# Fitting a nanobody to the helices and loops of a phage protein

An isoleucine just beyond a helix marks this site on the target, a phage protein. The starting nanobody covers its side chain with CDR3 and hydrogen-bonds to its backbone from CDR2.

Target sequence: MKKPIVLTIAGSDISFTVTTDDYNAYLNEIMPDNKVAPAHNLVMRTVDTDHKEQLRGVLDNSPGASMQIAGLLTQQFAPAIEIAVKK

Starting nanobody: QLQLVESGGGLVQAGGSMRLSCAASGTVPILAMGWHRQAPGKQRELVARIAEFSIKYDDSVKGRFTISRDNTKNTVYLQMNSLKVEDTAVYYCAALALVLIGGHYLHDFYWGQGTQVTVSS

Here is the predicted structure of the unmutated complex.
């Protein structure tokens, strides 16, 4: 599966293209003690070429942004199923 | 908030089988669920993880353990076959969830309380 996703980041629209391989690689890398690097890898691997240097500039000024962007990309790529529970 | 409720642990002889269950309740999106285990004096380590498009197993359990998810995706199971003494550990249900912290969506892990699995020779 392959999804184009556009996010507004620092006032600008930045385009990403996320595949199932990208999504799975991220999920296979993320661990309780290793969250930042997998997020950075996902966003830089999936950002469209025309926006790559713009995104790099954002991340250089806001290093934690990669985790926020990764959260949104994965949510848009495979939206979570609502969990129905007996309370 | 996300709550994980585990069941199914206990004592079993080597070569035997056991099934663990974990039910998730809450309102946060879950990207993956699975099981980690921790033997005395060791770090908690991944055993199996199931996500929308993938399943991952630790090499030490491949072919013996099977992770599965119900049709509602709110419960995961770990079927453990051909159990060995070295499988003895506390098994923790884990969920990787998208949470809102300080106005930002982030991935974080939620844990069950753990269930003891003891494999006797």
């Amino acid at each position: 599966m392959k999804k184009p996703i556009v996010l507004t980041i620092a006032g600008s629209d930045i385009s990403f293209t996320v595949t199932t391989d990208d999504y799975n690689a991220y999920l296979n890398e993320i661990m309780p003690d290793n969250k930042v690097a997998p997020a950075h890898n996902l966003v830089m691997r999936t950002v469209d070429t025309d926006h790559k240097e713009q995104l790099r500039g954002v991340l250089d000024n806001s290093p934690g942004a990669s985790m926020q962007i990764a959260g949104l990309l994965t949510q848009q790529f495979a939206p979570a199923i609502e969990i129905a529970v007996k309370k | 908030q996300l709550q994980l409720v585990e069941s199914g642990g206990g004592l079993v002889q080597a070569g035997g089988s056991m099934r663990l269950s974990c039910a998730a309740s809450g309102t946060v999106p879950i990207l993956a669920m699975g099981w980690h285990r921790q033997a005395p004096g060791k770090q908690r380590e991944l055993v199996a993880r199931i996500a929308e498009f993938s399943i991952k197993y630790d090499d030490s359990v491949k072919g013996r353990f099977t992770i599965s998810r119900d049709n509602t995706k709110n419960t995961v199971y770990l079927q453990m076959n051909s159990l060995k003494v070295e499988d003895t550990a506390v098994y923790y249900c884990a969920a990787l969830a998208l949470v809102l912290i300080g106005g930002h969506y982030l991935h974080d892990f939620y844990w069950g309380q753990g269930t003891q699995v003891t494999v006797s020779s």

None of these binders was made or assayed, so all structures and binding effects are predictions. Numbering is sequential along each chain rather than by an antibody scheme. Replacements are always in the binder, and each round starts from the baseline, the best design so far.

## Round 1: P29H, A51S, K56L

P29 in CDR1 rests on target A80. In CDR2, A51 grazes target L27, while K56 lies against target N28 and hydrogen-bonds to its backbone.

Together, the replacements are predicted to strengthen binding, and they form the new baseline. H29 and L56 keep their predecessors' packing, and S51 brushes target N24 and L27. The bond to N28 disappears, as does one from binder F53 to target N24, so the contacts do not explain the gain.

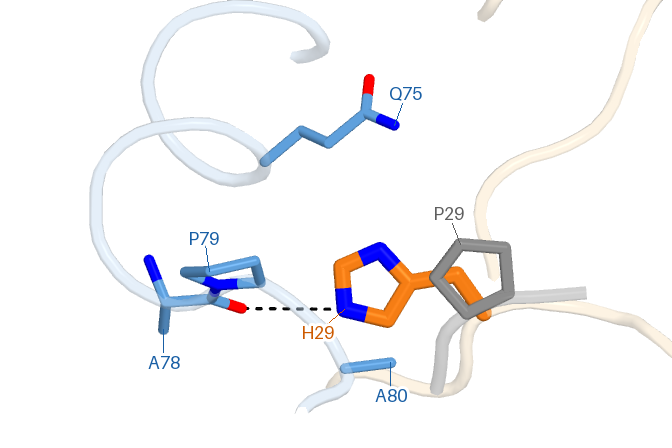
P29H, with the old side chain in gray, the new one in orange and target Q75, A78, P79 and A80 in blue. Only one of the repeated predictions is pictured each time, with dashes for its possible hydrogen bonds; only those that persist from model to model count as bonds in the text.

## Round 2: H104T, F109I

In CDR3, H104 packs against target Q68 and hydrogen-bonds to it, while F109 covers target I30, M31 and P32.

Predicted binding is much weaker, and the baseline stays. No reliable pose emerges. Either shorter side chain might fail to reach its partners.

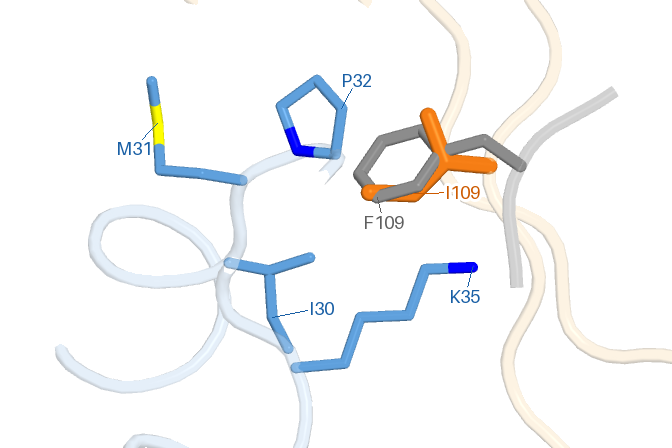
F109I beside target I30, M31, P32 and K35.

## Round 3: H107R, F109S

H107 in CDR3 both packs and hydrogen-bonds with target Y26 and T74. F109 lies across the target's I30 loop.

This variant is a far poorer predicted binder and is dropped. Its placement is uncertain, but arginine may be too long here, and serine offers little to a nonpolar loop.

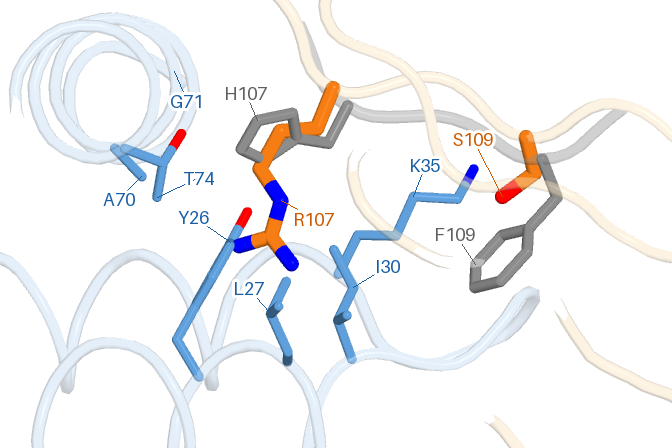
H107R and F109S, laid onto the earlier pose, with target Y26, L27, I30, K35, A70, G71 and T74.

## Round 4: Y105T

Y105 in CDR3 makes only glancing contact with target Q68.

The replacement is predicted to weaken binding, so tyrosine stays. Threonine skims target M67 and Q68, a difference too small to explain the result.

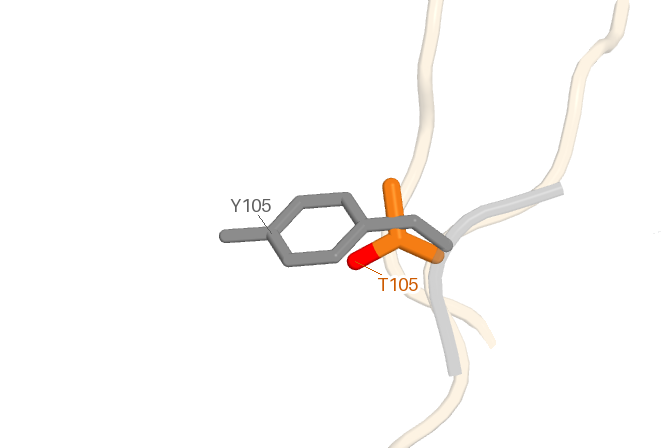
Y105T, with no target residue near enough to be drawn.

## Round 5: L31W, S54T, F109M

L31 in CDR1 leans on target L27, S54 in CDR2 grazes target N24 and N28, and F109 covers target I30 through P32.

Predicted binding is greatly reduced, and none is kept. Without a dependable pose, crowding by tryptophan and loss of the F109 ring are only possibilities.

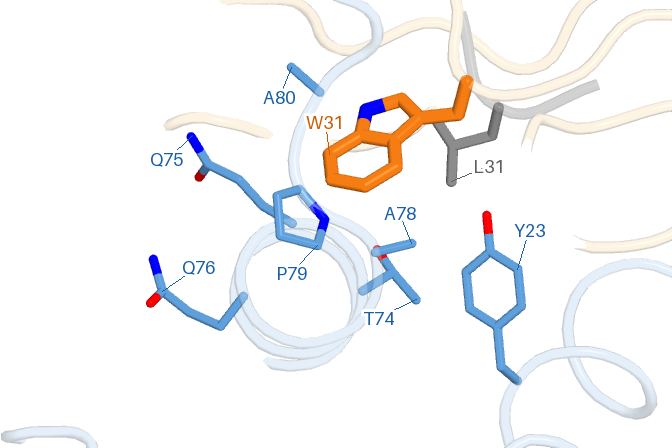
L31W among target Y23, T74, Q75, Q76, A78, P79 and A80.

## Round 6: F53G

The ring of F53 in CDR2 nestles among target M1, T20, Y23, F77 and A78.

The glycine variant is predicted to bind better and becomes the baseline. The ring's packing is gone, but the backbone bond to target N24 returns. Binder S54 now hydrogen-bonds to target N28, while binder R49 and Y105 meet target M31 and G71, respectively. Glycine's flexibility may let the nanobody settle in a way that repays the lost packing.

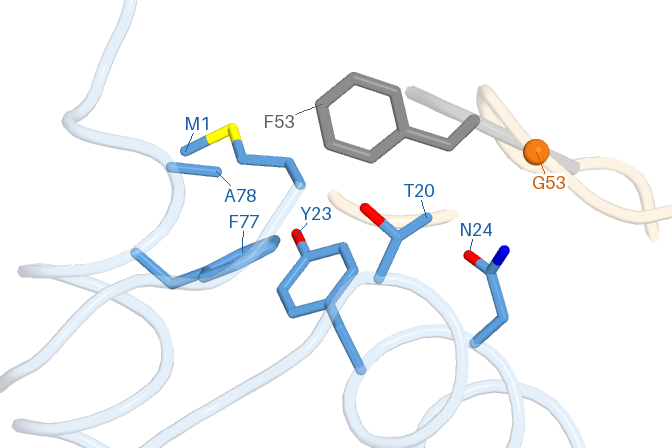
F53G with target M1, T20, Y23, N24, F77 and A78.

## Round 7: G26D, L31V, F109L

G26 in CDR1 brushes target I83, L31 sits against target L27, and F109 spans target I30, M31, P32 and K35.

The set is predicted to weaken binding sharply and is discarded. No convincing pose is found. Every variant replacing F109 has fared this way, suggesting that the ring matters, though none tests it alone.

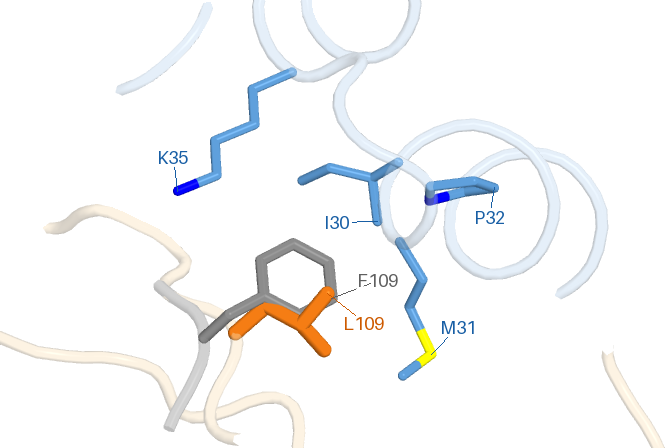
F109L against target I30, M31, P32 and K35.

## Round 8: R49N, L98F, H107G

R49 in CDR2 hydrogen-bonds to the target backbone at L27 and I30 and lies against M31. In CDR3, L98 covers target G71 and Q75, while H107 bonds to target Y26 and T74 and also contacts I30.

Predicted binding is far weaker, leaving the baseline in place. The complex cannot be modelled confidently. Asparagine probably cannot reach the carbonyls that arginine does, but any of the replacements could be responsible.

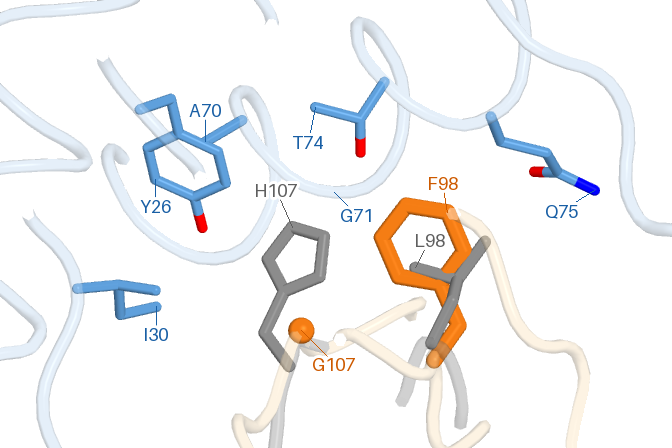
H107G and L98F with target Y26, I30, A70, G71, T74 and Q75.

## Round 9: Y105N

In this baseline, Y105 lies along a target helix at G71, L72 and Q75.

The variant is predicted to bind worse and is set aside. Asparagine only grazes G71 and Q75, and is probably too small and polar to cover the helix as the ring does.

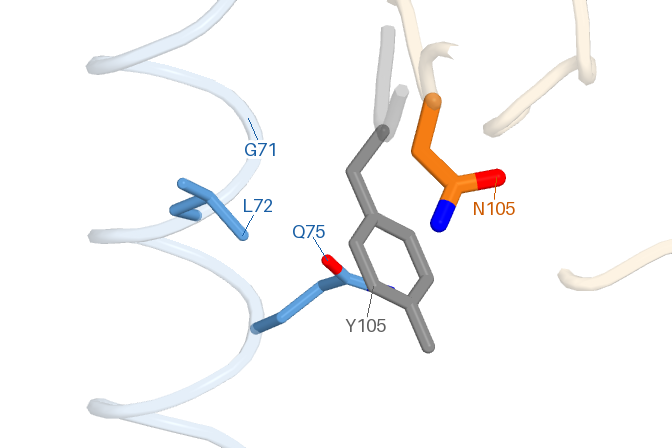
Y105N beside target G71, L72 and Q75.

## Round 10: H29W, L106T

H29 rests on target A80, and L106 in CDR3 fits against target M67 and Q68.

The pair makes a much poorer predicted binder and is not kept. Tryptophan adds contact with target Q75, whereas threonine scarcely reaches M67. Losing leucine's hydrophobic packing is a plausible cost, though tryptophan may contribute.

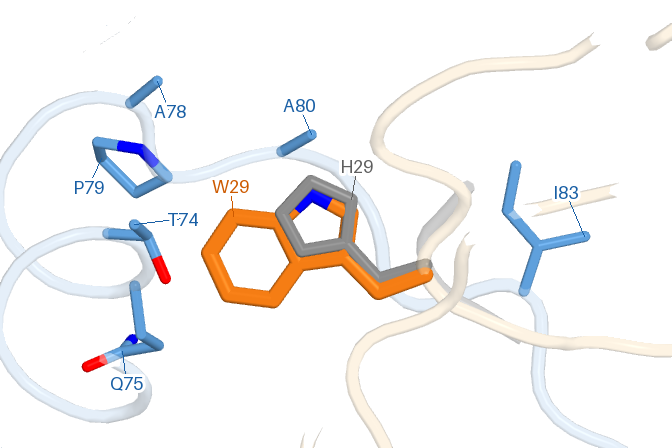
H29W with target T74, Q75, A78, P79, A80 and I83.

## Round 11: G26W, H29W

Binder G26 just reaches target I83, and binder H29 sits on target A80.

Predicted binding is greatly reduced, so the baseline holds. W26 finds no stable partner, while W29 again covers target Q75 and A80. Its presence in both this round and the previous one makes W29 suspect, but the contacts show no clear cause.

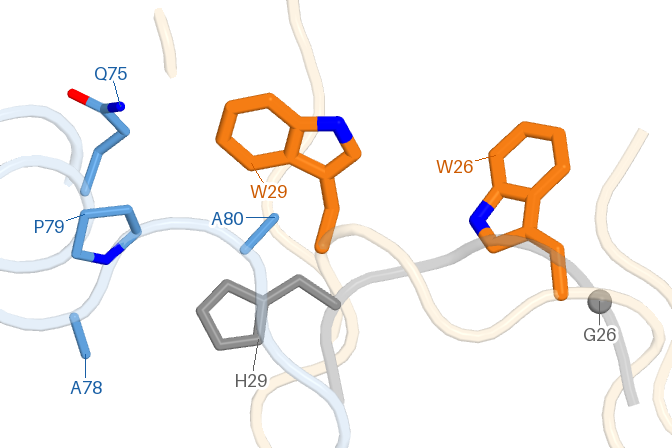
H29W and G26W with target Q75, A78, P79 and A80.

## Round 12: Y105Q

The Y105 ring covers target G71, L72 and Q75.

Glutamine is predicted to weaken binding greatly, and tyrosine is retained. Q105 hydrogen-bonds to target Q75, but binder G53 loses its bond to target N24, and binder L98 leaves target G71. The new bond apparently cannot replace packing that may also steady the wider interface.

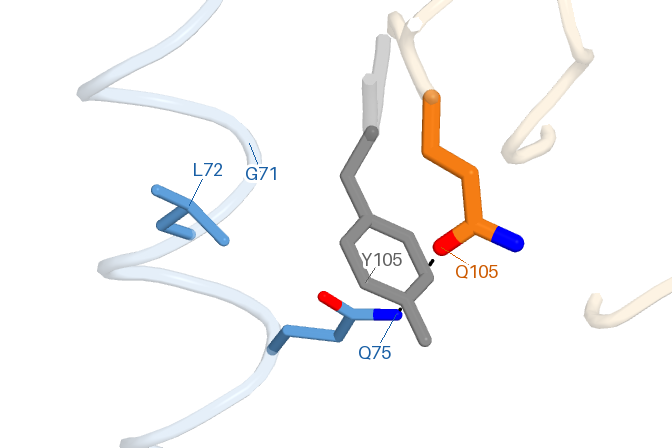
Y105Q alongside target G71, L72 and Q75.

## Round 13: H29R, S51A

H29 contacts target A80, while S51 lightly touches target N24 and L27.

Predicted binding is weaker, and neither replacement carries forward. Arginine trades the A80 packing for a hydrogen bond to the backbone of target A78, and alanine only brushes L27. That trade may be unfavorable, although the reversion at 51 could also matter.

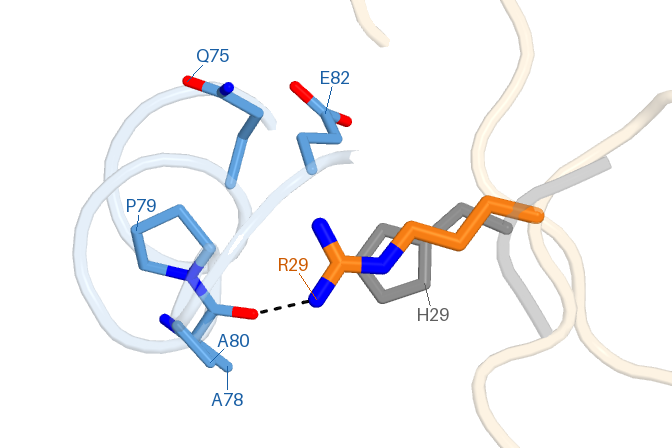
H29R near target Q75, A78, P79, A80 and E82.

## Round 14: T27M, L96F

T27 in CDR1 skims target E82, and L96 in CDR3 presses on target I30.

This design is predicted to bind far worse and is dropped. M27 has no lasting contact. F96 reaches target Y26 as well as I30, and binder H107 gains target G71. However, binder H29 loses its packing with target A80, and binder G53 and S54 lose their hold on target N24. The larger ring may be nudging CDR1 and CDR2 out of position.

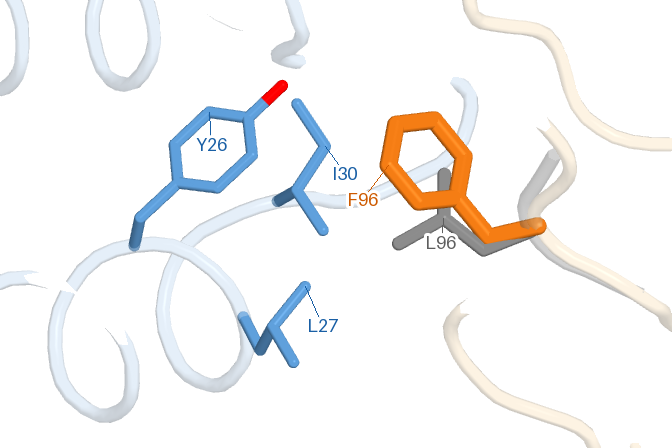
L96F with target Y26, L27 and I30, the old binder laid onto the new pose.

## Round 15: G26P, S54A, L56N

G26 grazes target I83. S54 lies against target N24 and hydrogen-bonds to target N28, which binder L56 also contacts.

Predicted binding is much reduced, and the baseline stands. P26 makes no steady contact, A54 hardly reaches either asparagine, and N56 hydrogen-bonds to N28. Lost CDR2 packing or a proline-stiffened CDR1 could account for the drop.

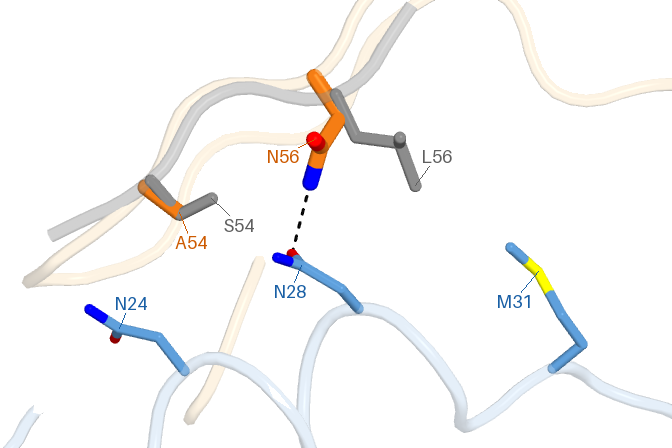
S54A and L56N facing target N24, N28 and M31.

## Round 16: H29G

Here H29, which rests on target A80, is replaced alone.

The result is a poorer predicted binder, so histidine stays. Glycine merely brushes target I81, suggesting that this loop rewards a side chain able to cover A80.

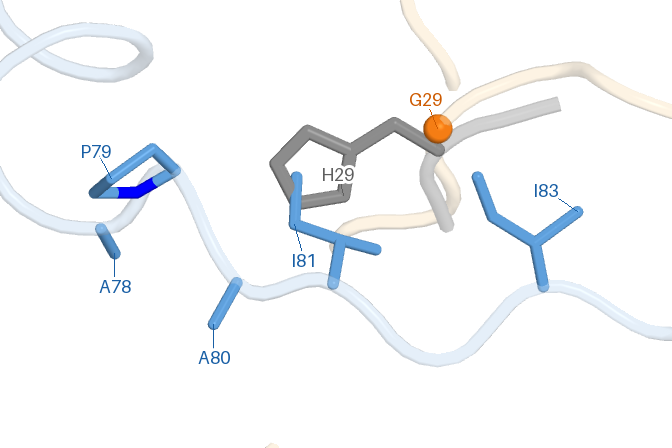
H29G with target A78, P79, A80, I81 and I83.

## Round 17: G53F, H107P

G53 hydrogen-bonds through its backbone to target N24. H107 sits among target Y26, I30 and T74, bonding to the tyrosine and threonine.

Predicted binding is improved, and both replacements join the baseline. F53 returns to target M1, T20, Y23 and F77 with the N24 bond intact. P107 gives up histidine's hydrogen bonds and fits against target Y26 and G71. Binder H29 gains target Q75 and binder L31 gains target T74, although binder R49 and Y105 lose some packing.

Compact, rigid proline may shape CDR3 so that the F53 ring and its backbone bond can coexist. Since removing that ring helped earlier, its value probably depends on context, but this round isolates neither replacement.

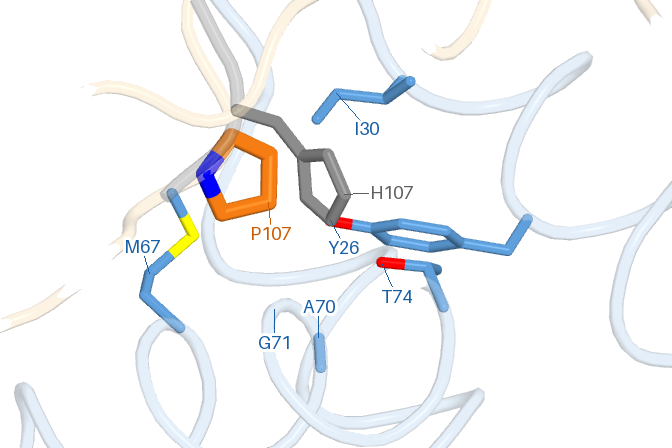
H107P among target Y26, I30, M67, A70, G71 and T74.

## Round 18: L31N

Binder L31 now bridges target L27 and T74.

Asparagine is predicted to weaken binding severely, so leucine remains. N31 hydrogen-bonds to target Y23, but the packing is lost, as are links from binder H29, F53 and P107 to target Q75, N24 and G71, respectively. Leucine probably acts as a hydrophobic support that helps seat all the CDRs.

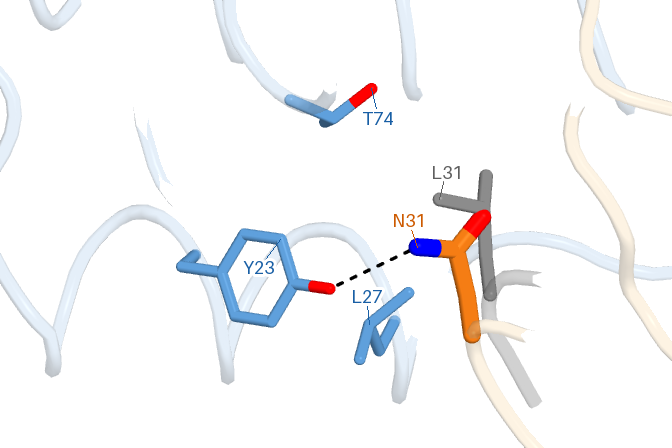
L31N with target Y23, L27 and T74.

## The final design

The best design comes from round 17: QLQLVESGGGLVQAGGSMRLSCAASGTVHILAMGWHRQAPGKQRELVARISEFSILYDDSVKGRFTISRDNTKNTVYLQMNSLKVEDTAVYYCAALALVLIGGHYLPDFYWGQGTQVTVSS

It carries P29H, A51S, K56L and H107P, with F53 restored. It is predicted to bind far better than the starting nanobody, and its interface is modelled with moderate confidence.

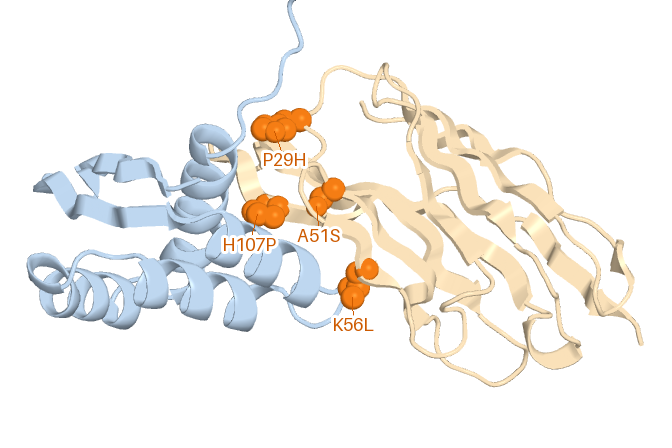
The final complex, with the target in pale blue, the binder in pale orange and side chains that differ from the start as orange spheres.

## What this target wants

The predictions favor well-fitted nonpolar cover for the target's helices: binder L31 on L27 and T74, binder L98 on G71 and Q75, binder L106 on M67 and Q68, and binder P107 on Y26 and G71. Proline is supported only in combination with F53. The target's I30 loop takes hydrophobic side chains from binder L46, L96, F109 and W111, with binder D108 forming a salt bridge to nearby target K35. Several of these roles rest on the modelled contacts rather than on isolated replacements.

In CDR2, the favored design keeps the long R49 for the target's backbone, the small hydroxyl of S54 for target N28, and a backbone bond from position 53 to target N24. In CDR1, histidine at 29 suits the loop around target A80.

The predictions argue most directly against trading binder L31 or Y105 for the polar side chains tried, even when a hydrogen bond results. More tentatively, they discourage replacing F109 or adding bulk at 26, 29 and 96. A new contact seems worthwhile only when the rest of the interface stays well seated.